The target is a DUF1579 domain-containing protein from Planctomycetota.

Target sequence: MEVTPCLDCLSAPAGTWTGLRVNPVSGESFPMSVEIDDGGRQFIGTVQTDEITFWRFSGHVVDGADFTADERAEWESALGREVTADLLLIEFEPETKLEGHFIRGTFRACIEDDAMTGIQVDGEYQHEFSLLWQS

Starting binder: FRAKELKKALEESLGAPVDIEILTEYALRVDVTAGKLDKEEQRDLMRQVNKIIEEQLENVKFPQMDMPLIDEGDFVIVRAIISIPKNN

Here is the predicted structure of the unmutated complex.
């Protein structure tokens, strides 16, 4: 059976979310922000991981409706919640350092209501983050 | 980790007390203590600490760092939490 494109798929909004991220080794939390420049199924933006560290990223919407059982389990584990077909999922990676120190890995999050929550995965290190819509 | 070299480099360049705690075999915490600083002075110190750490870690593959700031009122601690992959 041919898989057809999803014409009514979710897209990411443009905007800014701010809140906290947690270092997985020390347990300390500190400020984080994400700005998506233009919305859509593909997007770019800027992530701030601490007071002095800013990176440009690229990302995309992930379609939970198309998950295999393994993919669903992985995303539900990462998000700590049930993943439904209509939950807006995004995945993005830092590409260009604007300031600060090196960061890497994949950011996986859901956007629901005014919240963006998820993790940054870099091998065995997973920073949890929870951000709220600002504008 | 080369904690003694990092501590020495930070202390010599910044003229400030530095404490390093080994958190795991692959992670450490660096604390640089300064007096009372306004926000821009705090950011400048953070940038200086970051630059020195990156220079000291240039041969370490794939370091990850977070820099929380601790303002105790009469003094400020610039903290860096530095991790590397276990199998690097």
């Amino acid at each position: 059976m041919e898989v057809t494109p999803c014409l009514d798929c979710l897209s990411a909004p443009a905007g800014t979310w701010t809140g906290l991220r947690v270092n997985p080794v020390s347990g300390e939390s500190f400020p984080m922000s994400v700005e998506i420049d233009d919305g859509g199924r593909q997007f770019i933006g800027t992530v701030q991981t601490d007071e002095i560290t800013f990176w440009r990223f690229s990302g995309h919407v992930v379609d939970g409706a198309d998950f295999t059982a393994d993919e669903r389990a992985e995303w539900e584990s990462a998000l700590g919640r049930e993943v439904t077909a209509d939950l807006l999922l995004i995945e993005f990676e830092p590409e260009t350092k604007l300031e600060g120190h090196f960061i890497r890995g994949t950011f996986r999050a859901c956007i629901e209501d005014d919240a963006m929550t998820g993790i940054q995965v870099d091998g065995e290190y997973q920073h949890e983050f929870s951000l709220l819509w600002q504008s | 980790f080369r904690a003694k070299e990092l501590k020495k480099a930070l202390e010599e360049s910044l003229g400030a007390p530095v404490d390093i705690e080994i958190l795991t075999e692959y992670a450490l915490r660096v604390d640089v203590t300064a007096g009372k600083l306004d926000k821009e002075e705090q950011r400048d110190l953070m940038r200086q600490v970051n630059k020195i750490i990156e220079e000291q870690l240039e041969n370490v593959k794939f370091p990850q760092m977070d820099m929380p700031l601790i303002d105790e009122g009469d003094f400020v601690i610039v903290r860096a939490i530095i991790s590397i992959p276990k199998n690097n």

All structures and binding changes here are computed predictions, with no measurement to confirm them.

The first candidate is I81T, on binder strand 4, where Ile81 rests against the target's Asn23. It is predicted to weaken binding greatly. Threonine only grazes target residues Asn23, Ser26 and Glu28, so it probably lacks the nonpolar bulk to fill this spot.

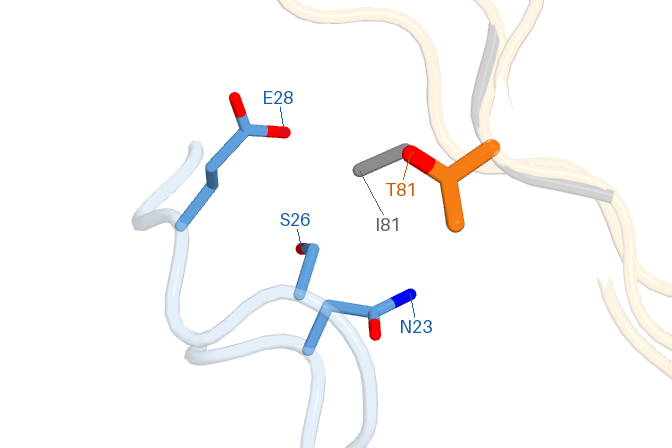
I81T, with the old side chain gray, the new one orange, and target Asn23, Ser26 and Glu28 blue. In every panel, a dashed line is a polar contact in that particular model; the text counts only contacts that most of the models share.

N50K changes a helix 2 asparagine lying against the target's Ile52 and His101. It ranks far below the incumbent, which is still the starting design. No reliable bound structure emerges, so it is only a guess that lysine is too long to fit.

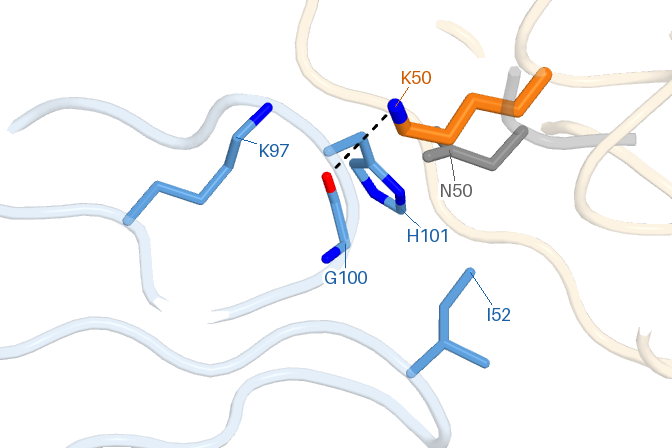
N50K beside target Ile52, Lys97, Gly100 and His101.

R79Q replaces the strand 4 arginine that forms a salt bridge with target Glu28. The predicted effect is negative. Neutral glutamine hardly reaches Glu28, and the lost charge pairing is the likely cost.

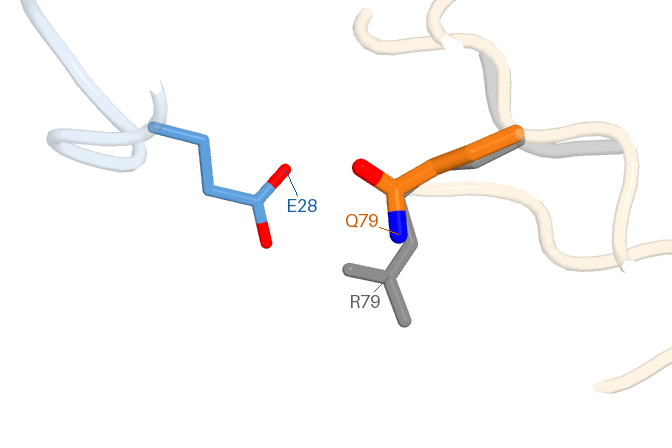
R79Q with target Glu28.

On strand 3, M65K alters a methionine that leans on target His101 and also hydrogen-bonds to it through the backbone. The swap is predicted to destabilize the complex severely. The binder's placement becomes uncertain, but putting a charge where a nonpolar chain met a ring could plausibly be unfavorable.

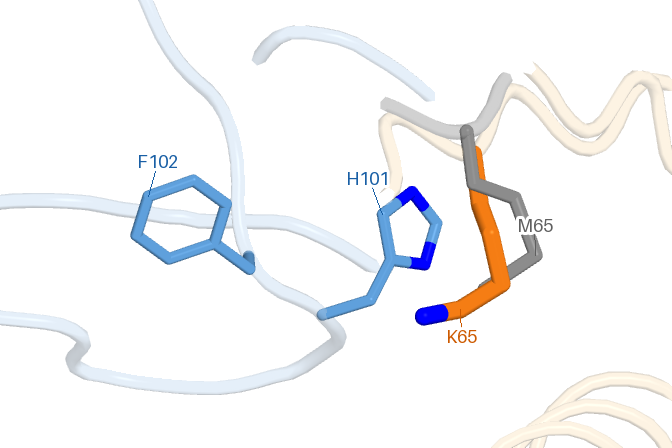
M65K near target His101 and Phe102.

D66E lengthens a strand 3 aspartate that, on the target, pairs with Arg21, hydrogen-bonds to Asn23 and His127, and touches Phe30. It ranks far lower. Glutamate keeps all those partners, so its own contacts don't explain the drop. Neighboring contacts rearrange, including the loss of binder Gln64 against His127, which may mean the extra methylene shifts the strand.

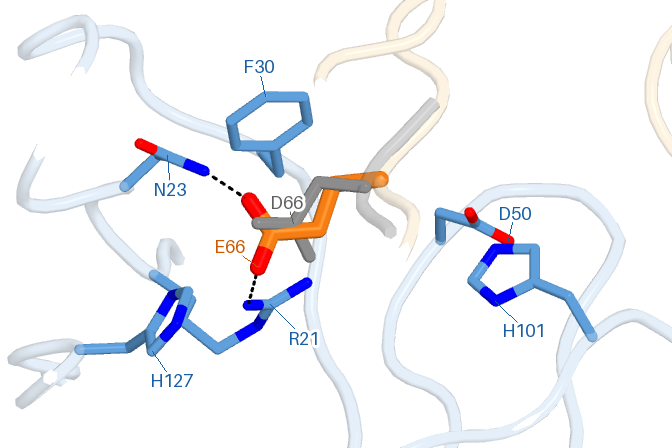
D66E among target Arg21, Asn23, Phe30 and His127.

S83F puts an aromatic ring on strand 4, where serine sits against target Tyr125. This is predicted to impair binding heavily. Phenylalanine reaches the target's Asn23, Val25, Tyr125 and His127, while binder Ala27 loses Val25 and binder Gln64 loses His127. The ring may gain its contacts by displacing its neighbors.

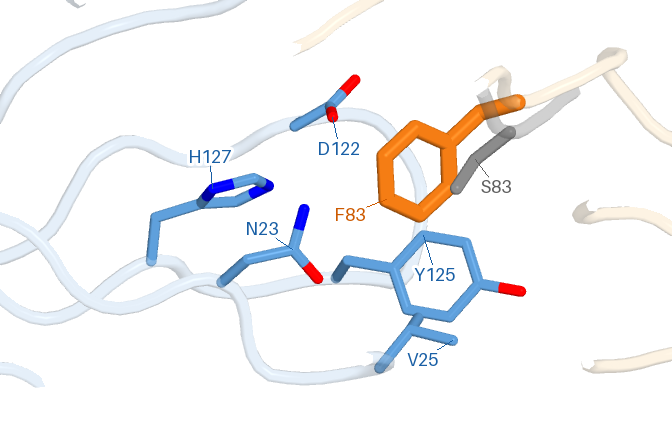
S83F with target Asn23, Val25, Tyr125 and His127.

L23Q acts on strand 1, at a leucine that covers target Val25. The predicted effect is strongly negative. Glutamine still meets Val25, but binder Ala27 no longer does, and a polar amide is presumably a poor partner for valine's methyl groups.

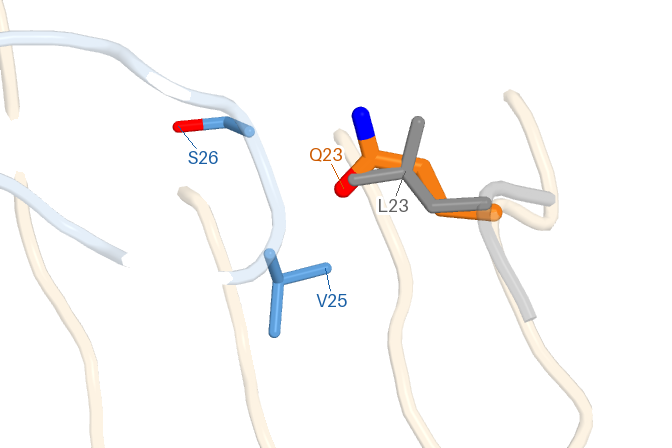
L23Q beside target Val25 and Ser26.

S83N makes a smaller change to the serine facing target Tyr125. It ranks far below the incumbent. Asparagine keeps that contact, and nothing in the contacts accounts for the fall. Since both a polar and an aromatic replacement fare poorly, the position may only have room for something small.

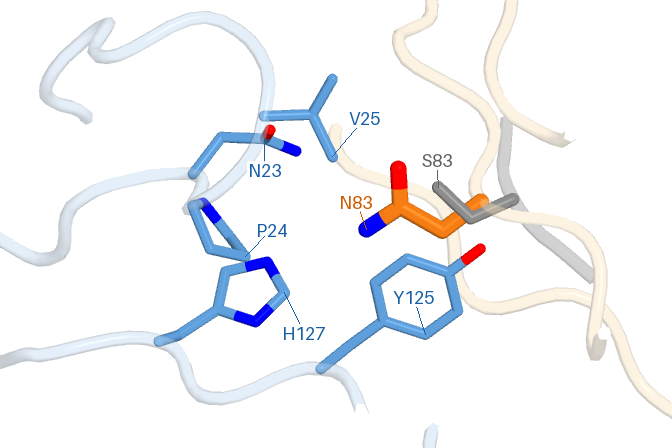
S83N near target Asn23, Val25, Tyr125 and His127.

In helix 2, R47I replaces an arginine that lies along target Ile52 and forms a salt bridge with target Glu99. It is predicted to weaken binding. Isoleucine only brushes Ile52, and binder Arg43 moves its salt bridge from target Glu51 to Glu99. This acidic patch probably prefers having both arginines present.

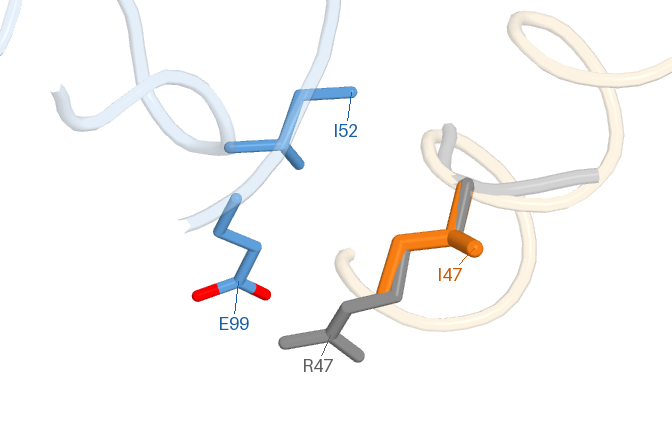
R47I with target Ile52 and Glu99.

M67T shortens a strand 3 methionine that nestles against target Ile52 and His101 while its backbone bonds to target Asp50. The swap is predicted to destabilize the complex greatly. There is no dependable arrangement to inspect, though short, branched threonine seems unlikely to cover the same surface.

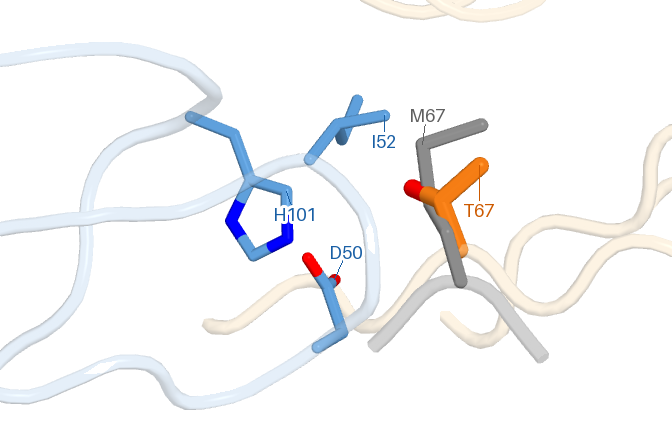
M67T among target Asp50, Ile52 and His101.

Q64N removes a methylene from the strand 3 glutamine that touches target His127. It ranks much lower. Asparagine makes only glancing contact with the target's Ile103, Arg104, Gln120, Asp122 and His127, suggesting that the amide needs glutamine's reach.

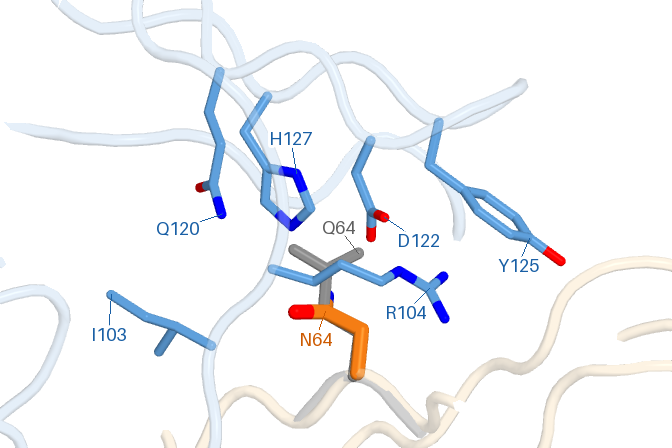
Q64N with target Ile103, Arg104, Gln120, Asp122 and His127.

D66F trades the aspartate linked to target Arg21, Asn23 and His127, and adjoining target Phe30, for a nonpolar ring. It is predicted to impair binding severely. The bound geometry is unresolved, but phenylalanine can supply neither the salt bridge nor the side-chain hydrogen bonds. Taken with D66E, this suggests a site suited to a short carboxylate.

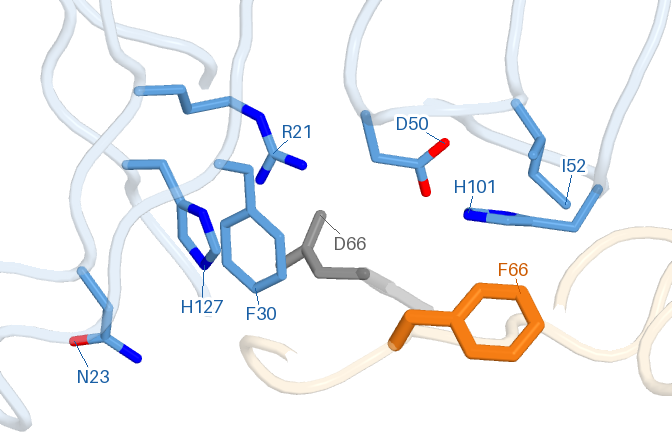
D66F among target Arg21, Asn23, Phe30 and His127.

F62G removes the side chain of a binder loop residue that rests on target Arg104 and hydrogen-bonds to it through the backbone. It is predicted to strengthen binding, and this candidate becomes the incumbent. Glycine scarcely contacts Arg104, but binder Glu54, Leu57 and Pro63 now close around target Phe102. Some contacts go, including the backbone bond from binder Met65 to target His101. A less bulky, more flexible loop may let the neighboring helix settle onto Phe102.

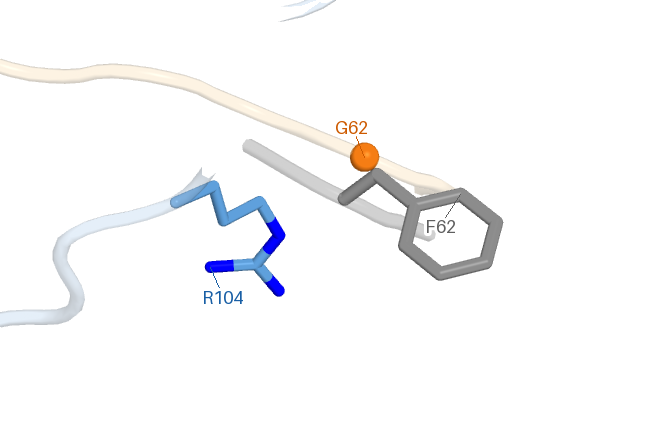
F62G beside target Arg104.

With F62G carried forward, N50F changes the helix 2 asparagine, which now touches target His101 and hydrogen-bonds to the backbone of target Gly100. The predicted effect is strongly negative. The complex cannot be modelled with confidence. As with lysine, a larger side chain probably cannot fit where the compact amide does.

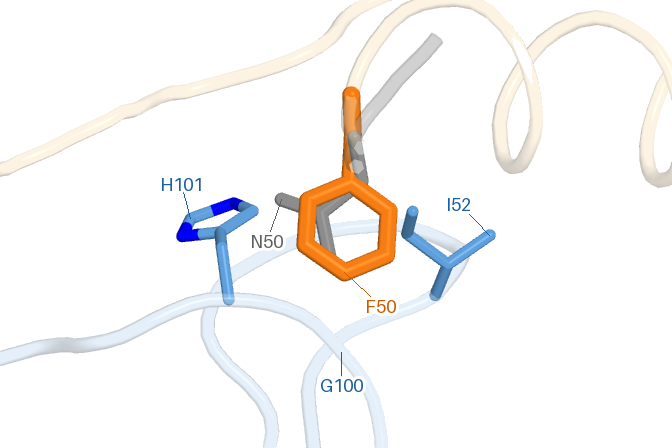
N50F near target Ile52, Gly100 and His101.

I84V trims a strand 4 residue whose backbone hydrogen-bonds to target Tyr125. Predicted binding is essentially unchanged, and the incumbent keeps Ile84. Valine makes the same bond, which likely depends little on the missing carbon.

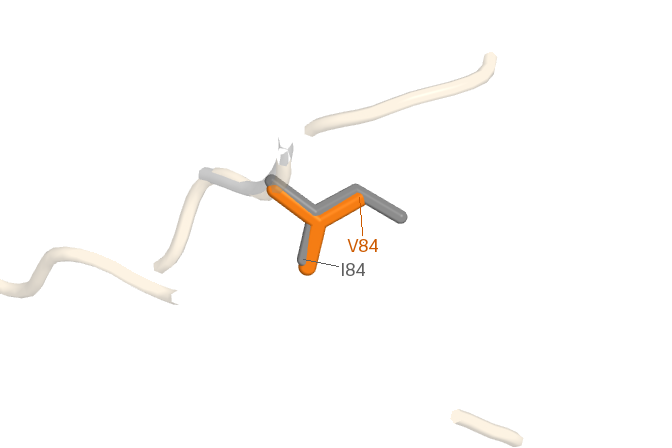
I84V, with no target residue close enough to be drawn.

Q64N returns on the F62G background, where the glutamine contacts target Asp122 and Tyr125 and hydrogen-bonds to Asp122. It ranks lower than the incumbent. Asparagine retains the hydrogen bond but loses the close fit against both residues, and binder Leu57 and Met65 come away from target Phe102. In both backgrounds, the shorter reach looks like the problem.

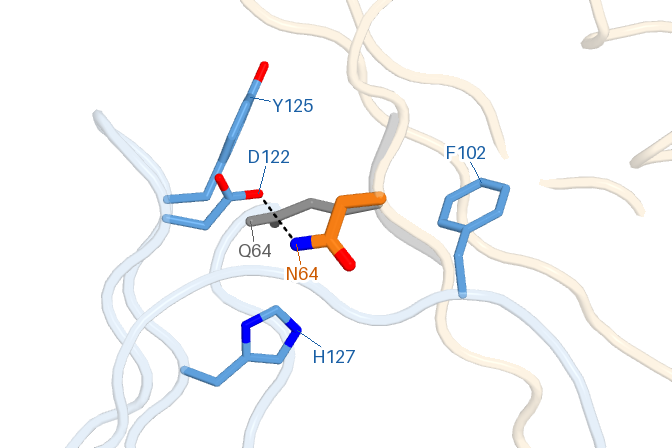
Q64N with target Phe102, Asp122, Tyr125 and His127.

L57A cuts back the helix 2 leucine that sits against target Phe102. It is predicted to weaken binding sharply. Alanine makes no lasting target contact, and binder Glu54 and Pro63 also lose Phe102. The leucine may hold together the cluster that appears with F62G.

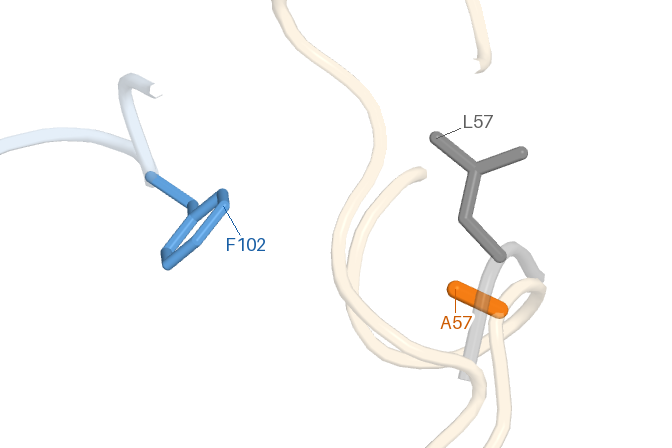
L57A beside target Phe102.

P68K replaces a strand 3 proline that contacts target Phe30. It is predicted to improve binding and is kept alongside F62G. Lysine runs along the target's Glu28, Phe30 and Glu51, forms a salt bridge with Glu28, and hydrogen-bonds to the backbone of target Ser29. Binder Asn50 and Met65 gain hydrogen bonds to target His101, although binder Arg43 and Arg47 leave target Ile52 and Arg43 loses its salt bridge to Glu51. The likely advantage is that lysine's hydrocarbon stem preserves the Phe30 contact while its charged tip complements an acidic surface.

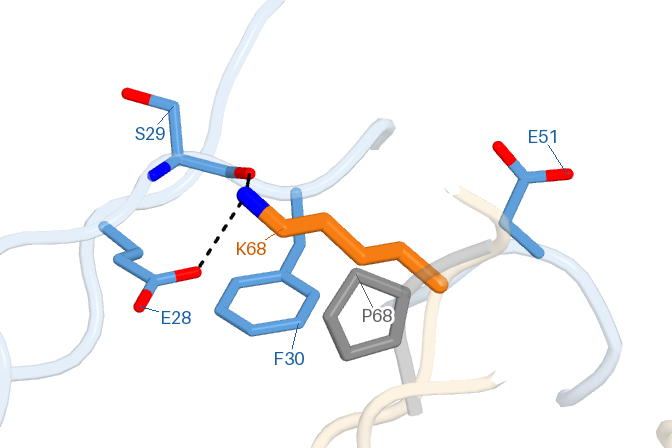
P68K among target Glu28, Ser29, Phe30 and Glu51.

The best design overall is F62G+P68K, which ranks far above the start and has a confidently predicted interface.

Final binder: FRAKELKKALEESLGAPVDIEILTEYALRVDVTAGKLDKEEQRDLMRQVNKIIEEQLENVKGPQMDMKLIDEGDFVIVRAIISIPKNN

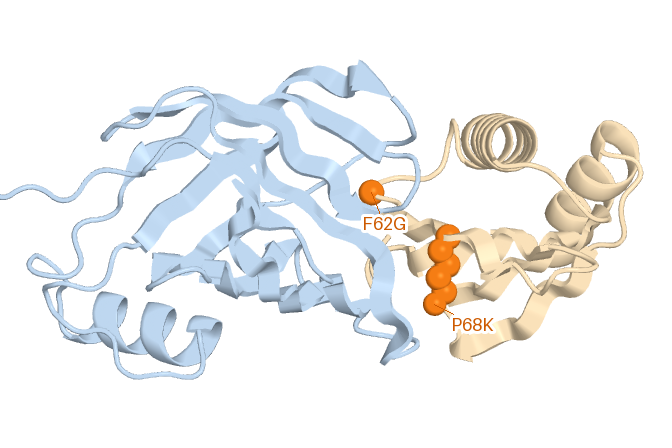
The whole final complex, with the target pale blue, the binder pale orange, and the side chains changed by F62G+P68K as orange spheres.

The predictions favor a binder centered on strand 3. Asp66 supplies a short acid for the target's Arg21, Asn23 and His127, while Met65 and Met67 lay flexible nonpolar chains over the target's His101, Phe102 and Ile52. Binder position 64 does better with glutamine's length, and positions 50 and 83 with compact asparagine and serine.

Around that center, the predictions favor positive charge from binder Lys68 and Arg79 toward target Glu28, and from binder Arg47 toward target Glu99. They also favor hydrophobic side chains at binder Leu23, facing target Val25, and Ile81, facing target Asn23 and Phe30. Glycine at 62 appears to help the binder enclose target Phe102. Leu57 looks worth keeping too, though its direct contact with Phe102 is not evident in the final model.

The changes to avoid are enlarging binder positions 50, 66 or 83, shortening 57 or 64, making the hydrophobic contacts polar, and removing the charges that face the target's glutamates. Extra contacts alone are a poor guide, since a side chain can touch more of this target and still lower predicted binding.